# Nanobody mutations at the interface with a bacterial peptidyl-prolyl isomerase

The target is a bacterial peptidyl-prolyl cis-trans isomerase.

Target sequence: MVDQATQGLTNEGLQIETTTEGTGVAAIVGDTVLVHYTGKLDDGTVFDSSVENGRSPIEFTLGQNKVIKGWEQGIVGMKVGEKRHLVIPPALAYGAAGLGSVPPNATLNFDVELVEVVAPSDAAATPPSK

Starting nanobody binder, numbered sequentially along the chain: QVQLQESGGGLVQAGGSLRLSCAASGITSDIYYVAWYRQTPGKQRERIAIINLDGSIDYVDSVKGRFTISRDDAKNTMYLQMNSLIPEDTAVYYCNLALNYVSPDSVFWGRGTQVTVSS

Co-folded model of the target and the binder:
């Protein structure tokens, strides 16, 4: 049960499944990452993809609220080349309002791949004071 | 910084037409979708028309055949042509666009424009 937050169901209802293992150091809060993704509704409708549309992976810094909450929680701990399936409840996505082709109260199904860590953040040491 | 400004709202008699415009400024990347929403007091905001990245267009049934969404990428402007208006179309209309579906900071809304259809 040591990896409950990176596998299985989290306490906020995020479901995480590793579908391809990666290598190297796990991404942590503060890392800037490149992520490929395909997002689907429960009926299988693709509403967004960085792969199927020929777009580039999305770049963002973990822990800065630059992506929906389900991504913030579901991508931490990934290694380069790792693929995950994320089942994101509406509370960790677009909620009752929805967005664009995502209807109100939709669960989002993402396949994500950590392509690269482009700016590692972990230079912070425990401060010598205190 | 992306900002959206709607215009073209107002008072119109039933059966009439209006054309809404939404000017976008500060766009620095491709737009993934553009959409119009509307909201009446006490109800949740409803998406009524959308142009997806692949150019496909969807409408809710209540406006099909009467409303037409379009965009002019050179001007970063989105339009909603509203024909055959009925009193039930009375609402605040919002334009909306996103640069992707995963970054909340990549989702933008206009301030809204009032459309009032008198019987």

All structures and changes in binding described here are computed rather than measured.

## 1. Y101D and S103L

The predicted interface for Y101D with S103L is far worse than that of the parent sequence, the best design so far. In the parent's CDR3 loop, Tyr101 lies against target Phe47, Asp48, Leu99, Gly100 and Val102, while Ser103 hydrogen-bonds to the target Lys66 backbone. The variant yields no reliable pose, so its contacts cannot be compared.

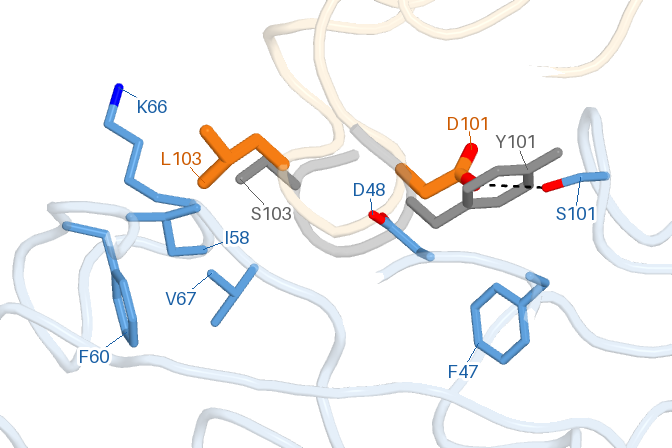
Y101D and S103L near target Phe47, Asp48 and Lys66, with old side chains gray, new ones orange and target residues blue. Only one of the repeated predictions is pictured each time, with dashes for its possible hydrogen bonds; some don't hold up in repeat predictions, and the text doesn't count them.

## 2. L53Y

For the L53Y variant, predicted binding improves greatly. In CDR2, Leu53 rests against target Arg55, whereas tyrosine hydrogen-bonds to target Glu52. Binder Tyr32 and Ile50 also gain contacts. A ring tipped with a hydroxyl probably suits this polar loop better than an aliphatic side chain. L53Y is carried forward.

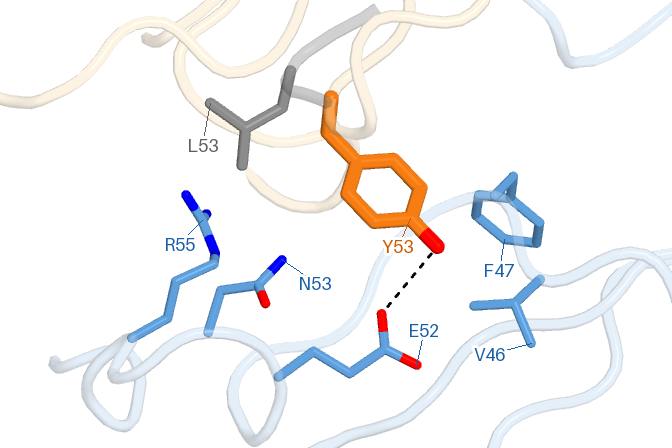
L53Y with target Val46, Phe47, Glu52 and Arg55.

## 3. Y101E and P104E

Here Y101E with P104E sharply lowers predicted binding. Binder Glu101 keeps the backbone hydrogen bonds to target Asp48 and Tyr94 but loses tyrosine's packing against target Leu99 and Val102. Binder Glu104 trades proline's contact with target Val67 for a backbone bond to Lys66. Charge may be poorly accommodated beside these nonpolar residues, though neither mutation is isolated.

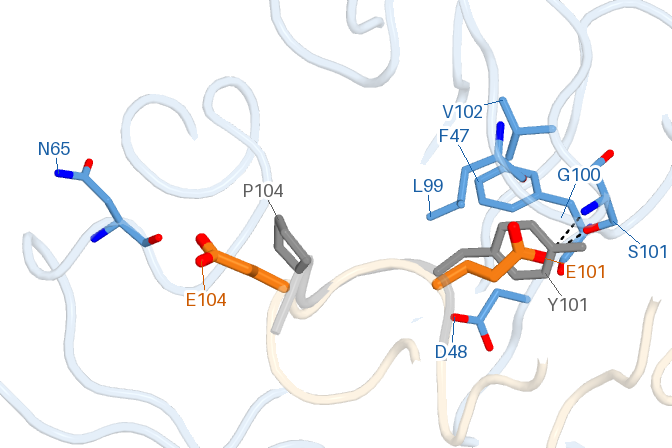
Y101E and P104E with target Phe47, Asp48, Asn65 and Leu99.

## 4. N100Q and V107M

The modelled interface for N100Q with V107M is much poorer than the parent's. Both longer CDR3 side chains add contacts: Gln100 settles against target Ile58, which asparagine only grazes, and Met107 reaches target Tyr94 as well as Leu99. However, binder Tyr101 loses target Leu99 and binder Val102 loses target Ile58, suggesting that the added length disturbs the loop's fit.

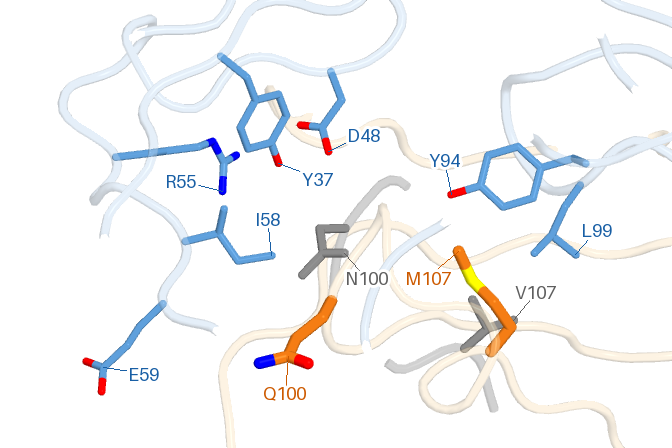
N100Q and V107M with target Ile58, Tyr94 and Leu99.

## 5. I31S and N52S

With I31S and N52S, binding is predicted to improve. In CDR1, Ser31 meets target Arg55, where isoleucine has no stable contact. In CDR2, Ser52 gives up asparagine's hydrogen bond to target Ser101. Binder Tyr33 takes over from Tyr32 at target Asp48 and Arg55, hydrogen-bonding to both, which may account for the gain. Both mutations are kept.

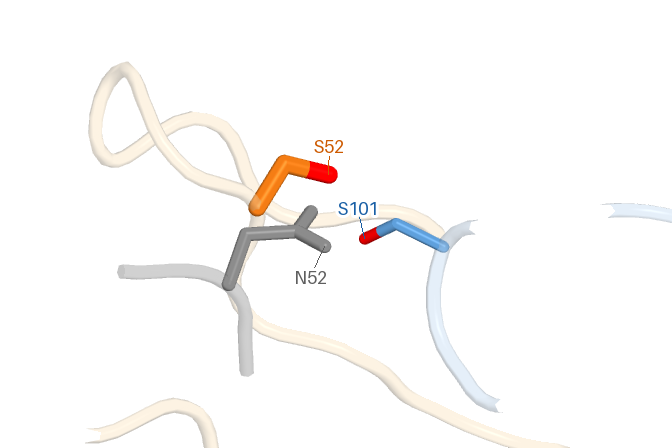
N52S beside target Ser101.

## 6. Y53L and D105T

Combining Y53L with D105T markedly reduces computed binding. The parent's Tyr53 now spans target residues Val46 to Ser49 and Arg55 while bonding to Glu52; leucine retains only the Arg55 contact. In CDR3, Thr105 loses aspartate's salt bridge to target Lys66. The earlier gain from L53Y implicates the reversion, but the lost charge pair may also contribute.

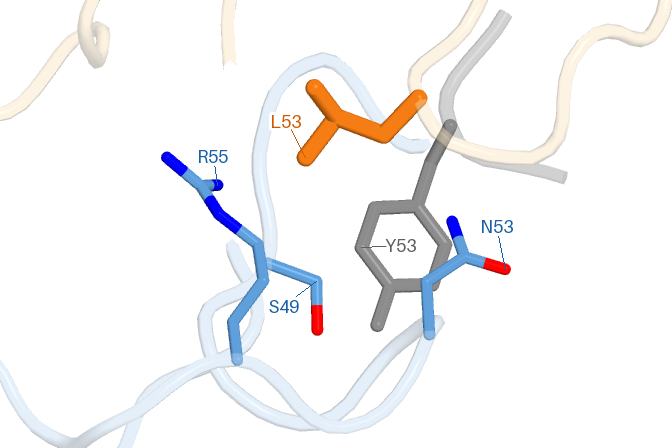
Y53L near target Ser49, Asn53 and Arg55, with the old binder superimposed on the new pose.

## 7. Y101S and P104R

The predicted interface for Y101S with P104R falls far below the parent's. Binder Ser101 keeps its backbone bonds but loses tyrosine's packing on target Leu99, Gly100 and Ser101. Binder Arg104 adds hydrogen bonds along target Asn65, Lys66 and Val67 while losing proline's contact with Ile68. The new polar contacts apparently cannot offset the lost packing and the loss of binder Tyr33's hydrogen bonds.

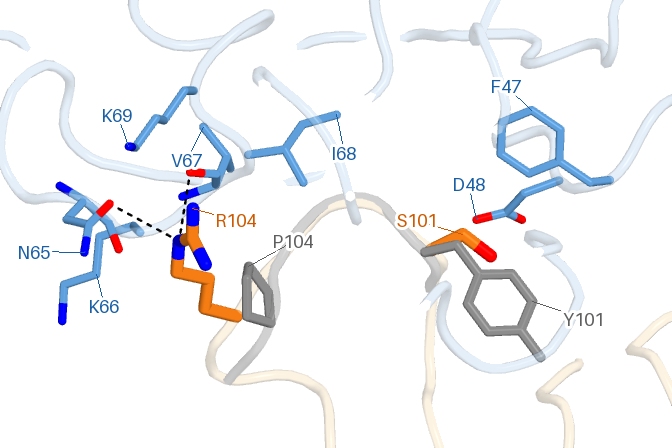
Y101S and P104R with target Phe47, Asp48 and Asn65 to Lys69.

## 8. Y53W

For the Y53W variant, modelled binding deteriorates steeply. Tryptophan still covers target Val46, Phe47 and Asp48, reaches Glu52 and Asn53, and bonds to the Val46 backbone. It lacks tyrosine's hydrogen bond to target Glu52 and its packing on Ser49 and Arg55. The site therefore seems to favor tyrosine's shape and hydroxyl over aromatic bulk alone.

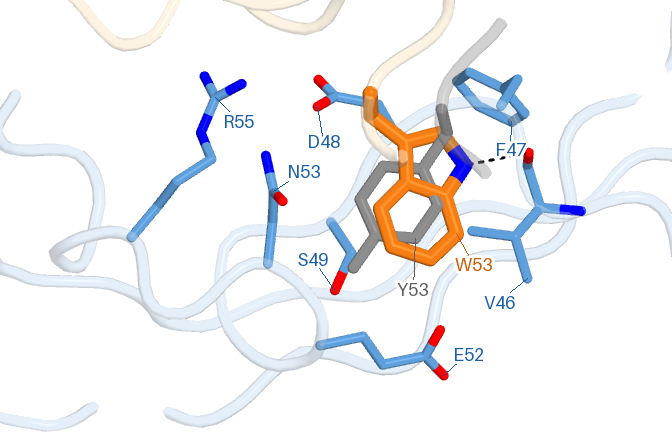
Y53W with target Val46, Phe47, Glu52 and Arg55.

## 9. S31K and Y53L

Here S31K with Y53L lowers predicted binding. Binder Lys31 only brushes target Arg55, against which serine packs, and their like charges may repel. Binder Leu53 touches target Asn53 and Arg55 but again forfeits tyrosine's broad contact and its bond to Glu52. Binder Tyr33 also disengages from target Arg55.

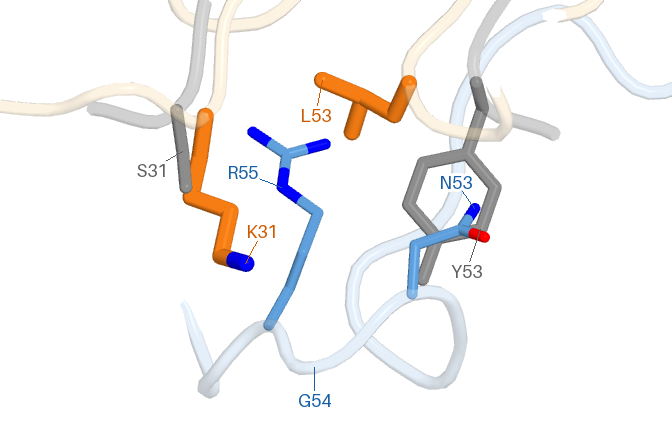
S31K and Y53L near target Asn53, Gly54 and Arg55, with the old binder overlaid on the new pose.

## 10. Y32V and Y101W

The computed interface for Y32V with Y101W is considerably worse than the parent's. Binder Val32 contacts target Asp48, whereas Tyr32 only skims target Arg55. Binder Trp101 extends tyrosine's packing to target Tyr94 and Val102 and bonds to the Phe47 backbone. These gains do not explain the decline, which may instead reflect binder Tyr33 losing target Asp48 and binder Ser31 losing target Arg55.

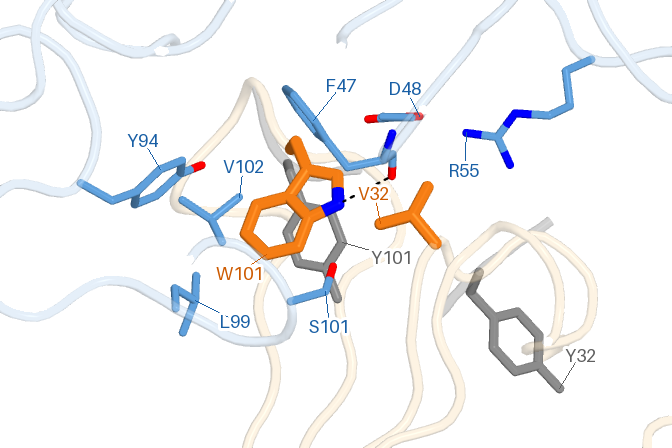
Y32V and Y101W with target Phe47, Asp48, Arg55 and Tyr94.

## 11. Y33E

With Y33E, expected binding weakens greatly. Binder Tyr33 packs against and hydrogen-bonds to both target Asp48 and Arg55, while glutamate bonds to target Ser101 instead. Binder Arg47 and Ile50 also lose hold of target Gly100. A carboxylate is plausibly unwelcome beside target Asp48 and cannot supply the ring's packing.

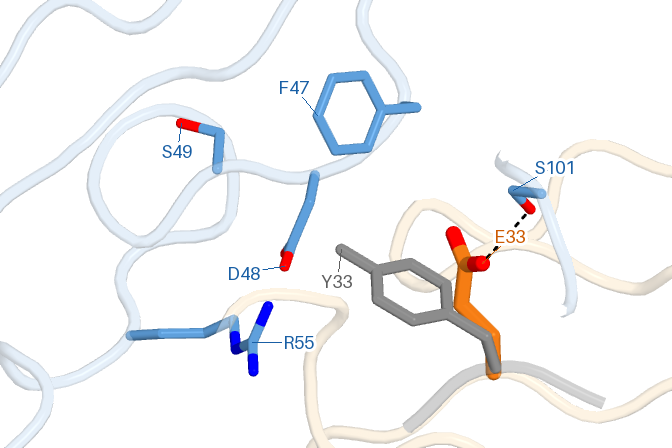
Y33E with target Asp48, Arg55 and Ser101.

## 12. Y101I

Y101I sharply reduces predicted binding, and the variant has no dependable pose. In the parent, Tyr101 fits between the target's Phe47–Asp48 and Leu99–Ser101 segments. This single mutation suggests that hydrophobicity is not enough, since a short, branched side chain probably cannot fill the space as a flat ring does.

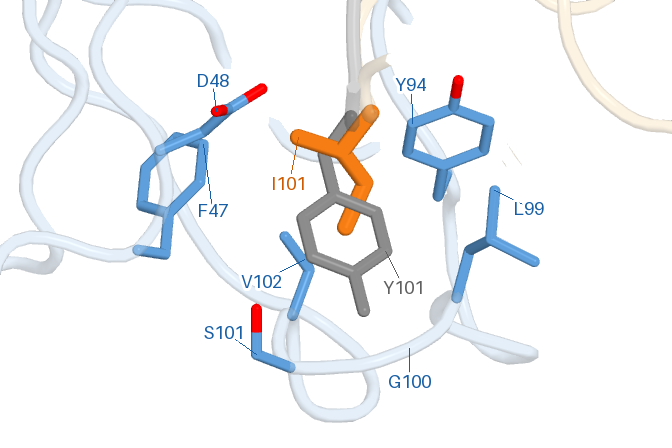
Y101I with target Phe47, Asp48, Tyr94 and Leu99.

## 13. I50A and S103R

The modelled interface for I50A with S103R is far poorer than the parent's. In CDR2, Ala50 keeps isoleucine's contact with target Ser101 but loses Gly100. Binder Arg103 abandons serine's bond to the target Lys66 backbone, reaching Ile58 and the Glu59 backbone instead. Either reduced packing or the bulkier, charged side chain could be responsible.

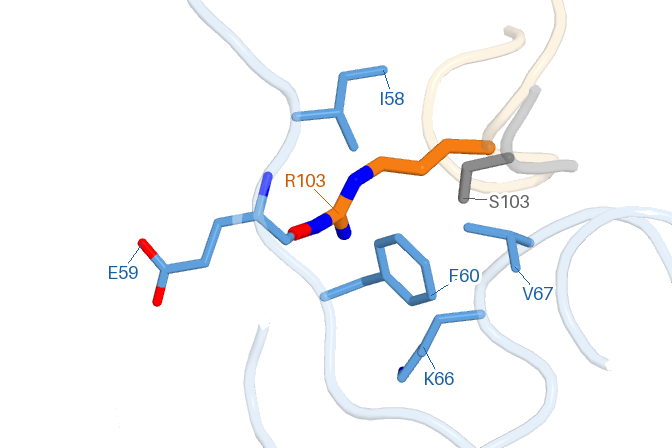
S103R with target Ile58, Glu59 and Lys66.

## 14. S52H and P104L

For the variant with S52H and P104L, predicted binding improves. Binder His52 packs against and hydrogen-bonds to target Ser101, which serine scarcely reaches. Binder Leu104 retains proline's contacts with target Val67 and Ile68, and adds packing and a backbone bond with Lys66, plausibly because it has the amide hydrogen that proline lacks. Binder Ser103 loses its own bond to that lysine. Both mutations are carried forward, with their separate contributions unresolved.

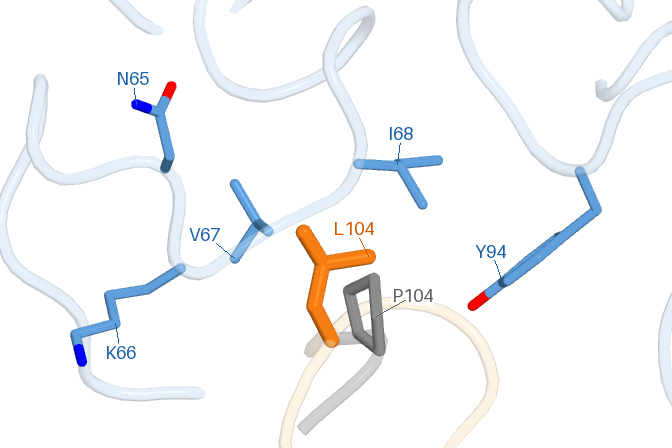
P104L with target Lys66, Val67 and Ile68.

## 15. N100V and S103W

Here N100V with S103W greatly lowers computed binding. The parent's Asn100 now rests on target Ile58, which valine hardly contacts. Binder Trp103 presses on target Ile58 and Lys66, which serine only grazes, but binder Tyr33 loses target Asp48 and binder Ser31 loses target Arg55. The changes in CDR3 may pull CDR1 out of position.

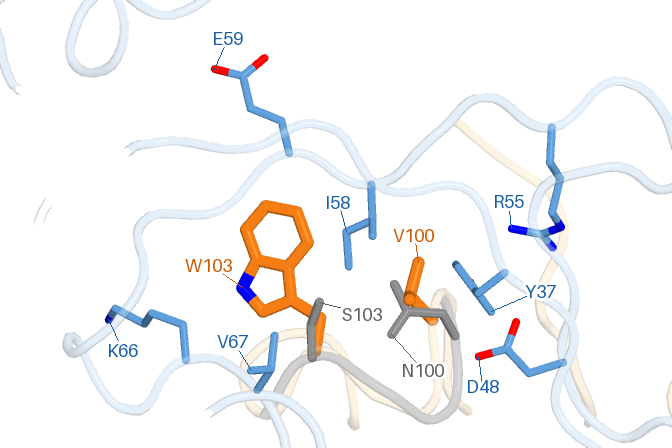
N100V and S103W with target Tyr37, Asp48, Ile58 and Lys66.

## 16. Y33R and L104Q

The predicted interface for Y33R with L104Q is much worse than the parent's. Binder Arg33 forms a salt bridge with target Asp48 but loses tyrosine's packing there and its bond to target Arg55. Binder Gln104 keeps the target Lys66 contacts and bonds to the Val67 backbone, but loses leucine's contact with Ile68. The added polar interactions seem a poor exchange for that packing.

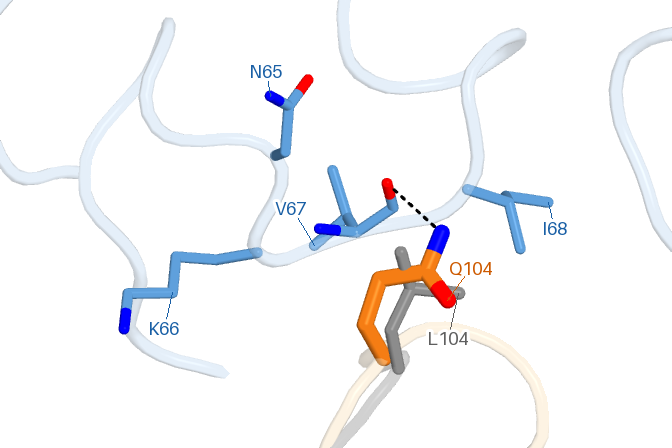
L104Q with target Lys66, Val67 and Ile68.

## Final design and target preferences

The best design is variant 14, which carries I31S, N52H, L53Y and P104L relative to the start. Its predicted binding is far better than the starting nanobody's, and its interface is modelled with confidence.

Final sequence: QVQLQESGGGLVQAGGSLRLSCAASGITSDSYYVAWYRQTPGKQRERIAIIHYDGSIDYVDSVKGRFTISRDDAKNTMYLQMNSLIPEDTAVYYCNLALNYVSLDSVFWGRGTQVTVSS

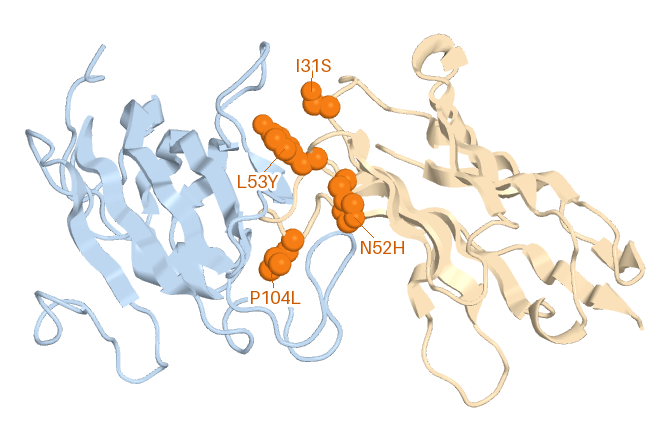
The whole final complex, with the target pale blue, the binder pale orange and side chains that differ from the start as orange spheres.

The predictions favor three binder tyrosines around target Asp48. Tyr101 lies between target Phe47 and the Leu99 loop, Tyr33 bridges target Asp48 and Arg55, and Tyr53 covers target Val46 to Ser49 while bonding to Glu52. Every variant replacing one of them fares worse, and single mutations confirm the predicted preference at each position.

Beside them, the models favor nonpolar CDR3 side chains. Binder Val102, never mutated here, sits among target Tyr37, Ile58, Val67, Trp71 and Phe110, binder Leu104 covers target Lys66 to Ile68, and binder Val107 meets target Leu99. Binder Ile50 and the framework residues Tyr37 and Arg47 hold target Gly100. Paired mutations more tentatively support a small polar residue at binder position 31, a hydrogen-bonding histidine at 52, and retaining Asn100 and a small Ser103.

The predictions argue against charge at binder positions 33 and 101, leucine or tryptophan at 53, and bulk at 103. Extra contacts at one position repeatedly fail to improve predicted binding when established contacts elsewhere are lost.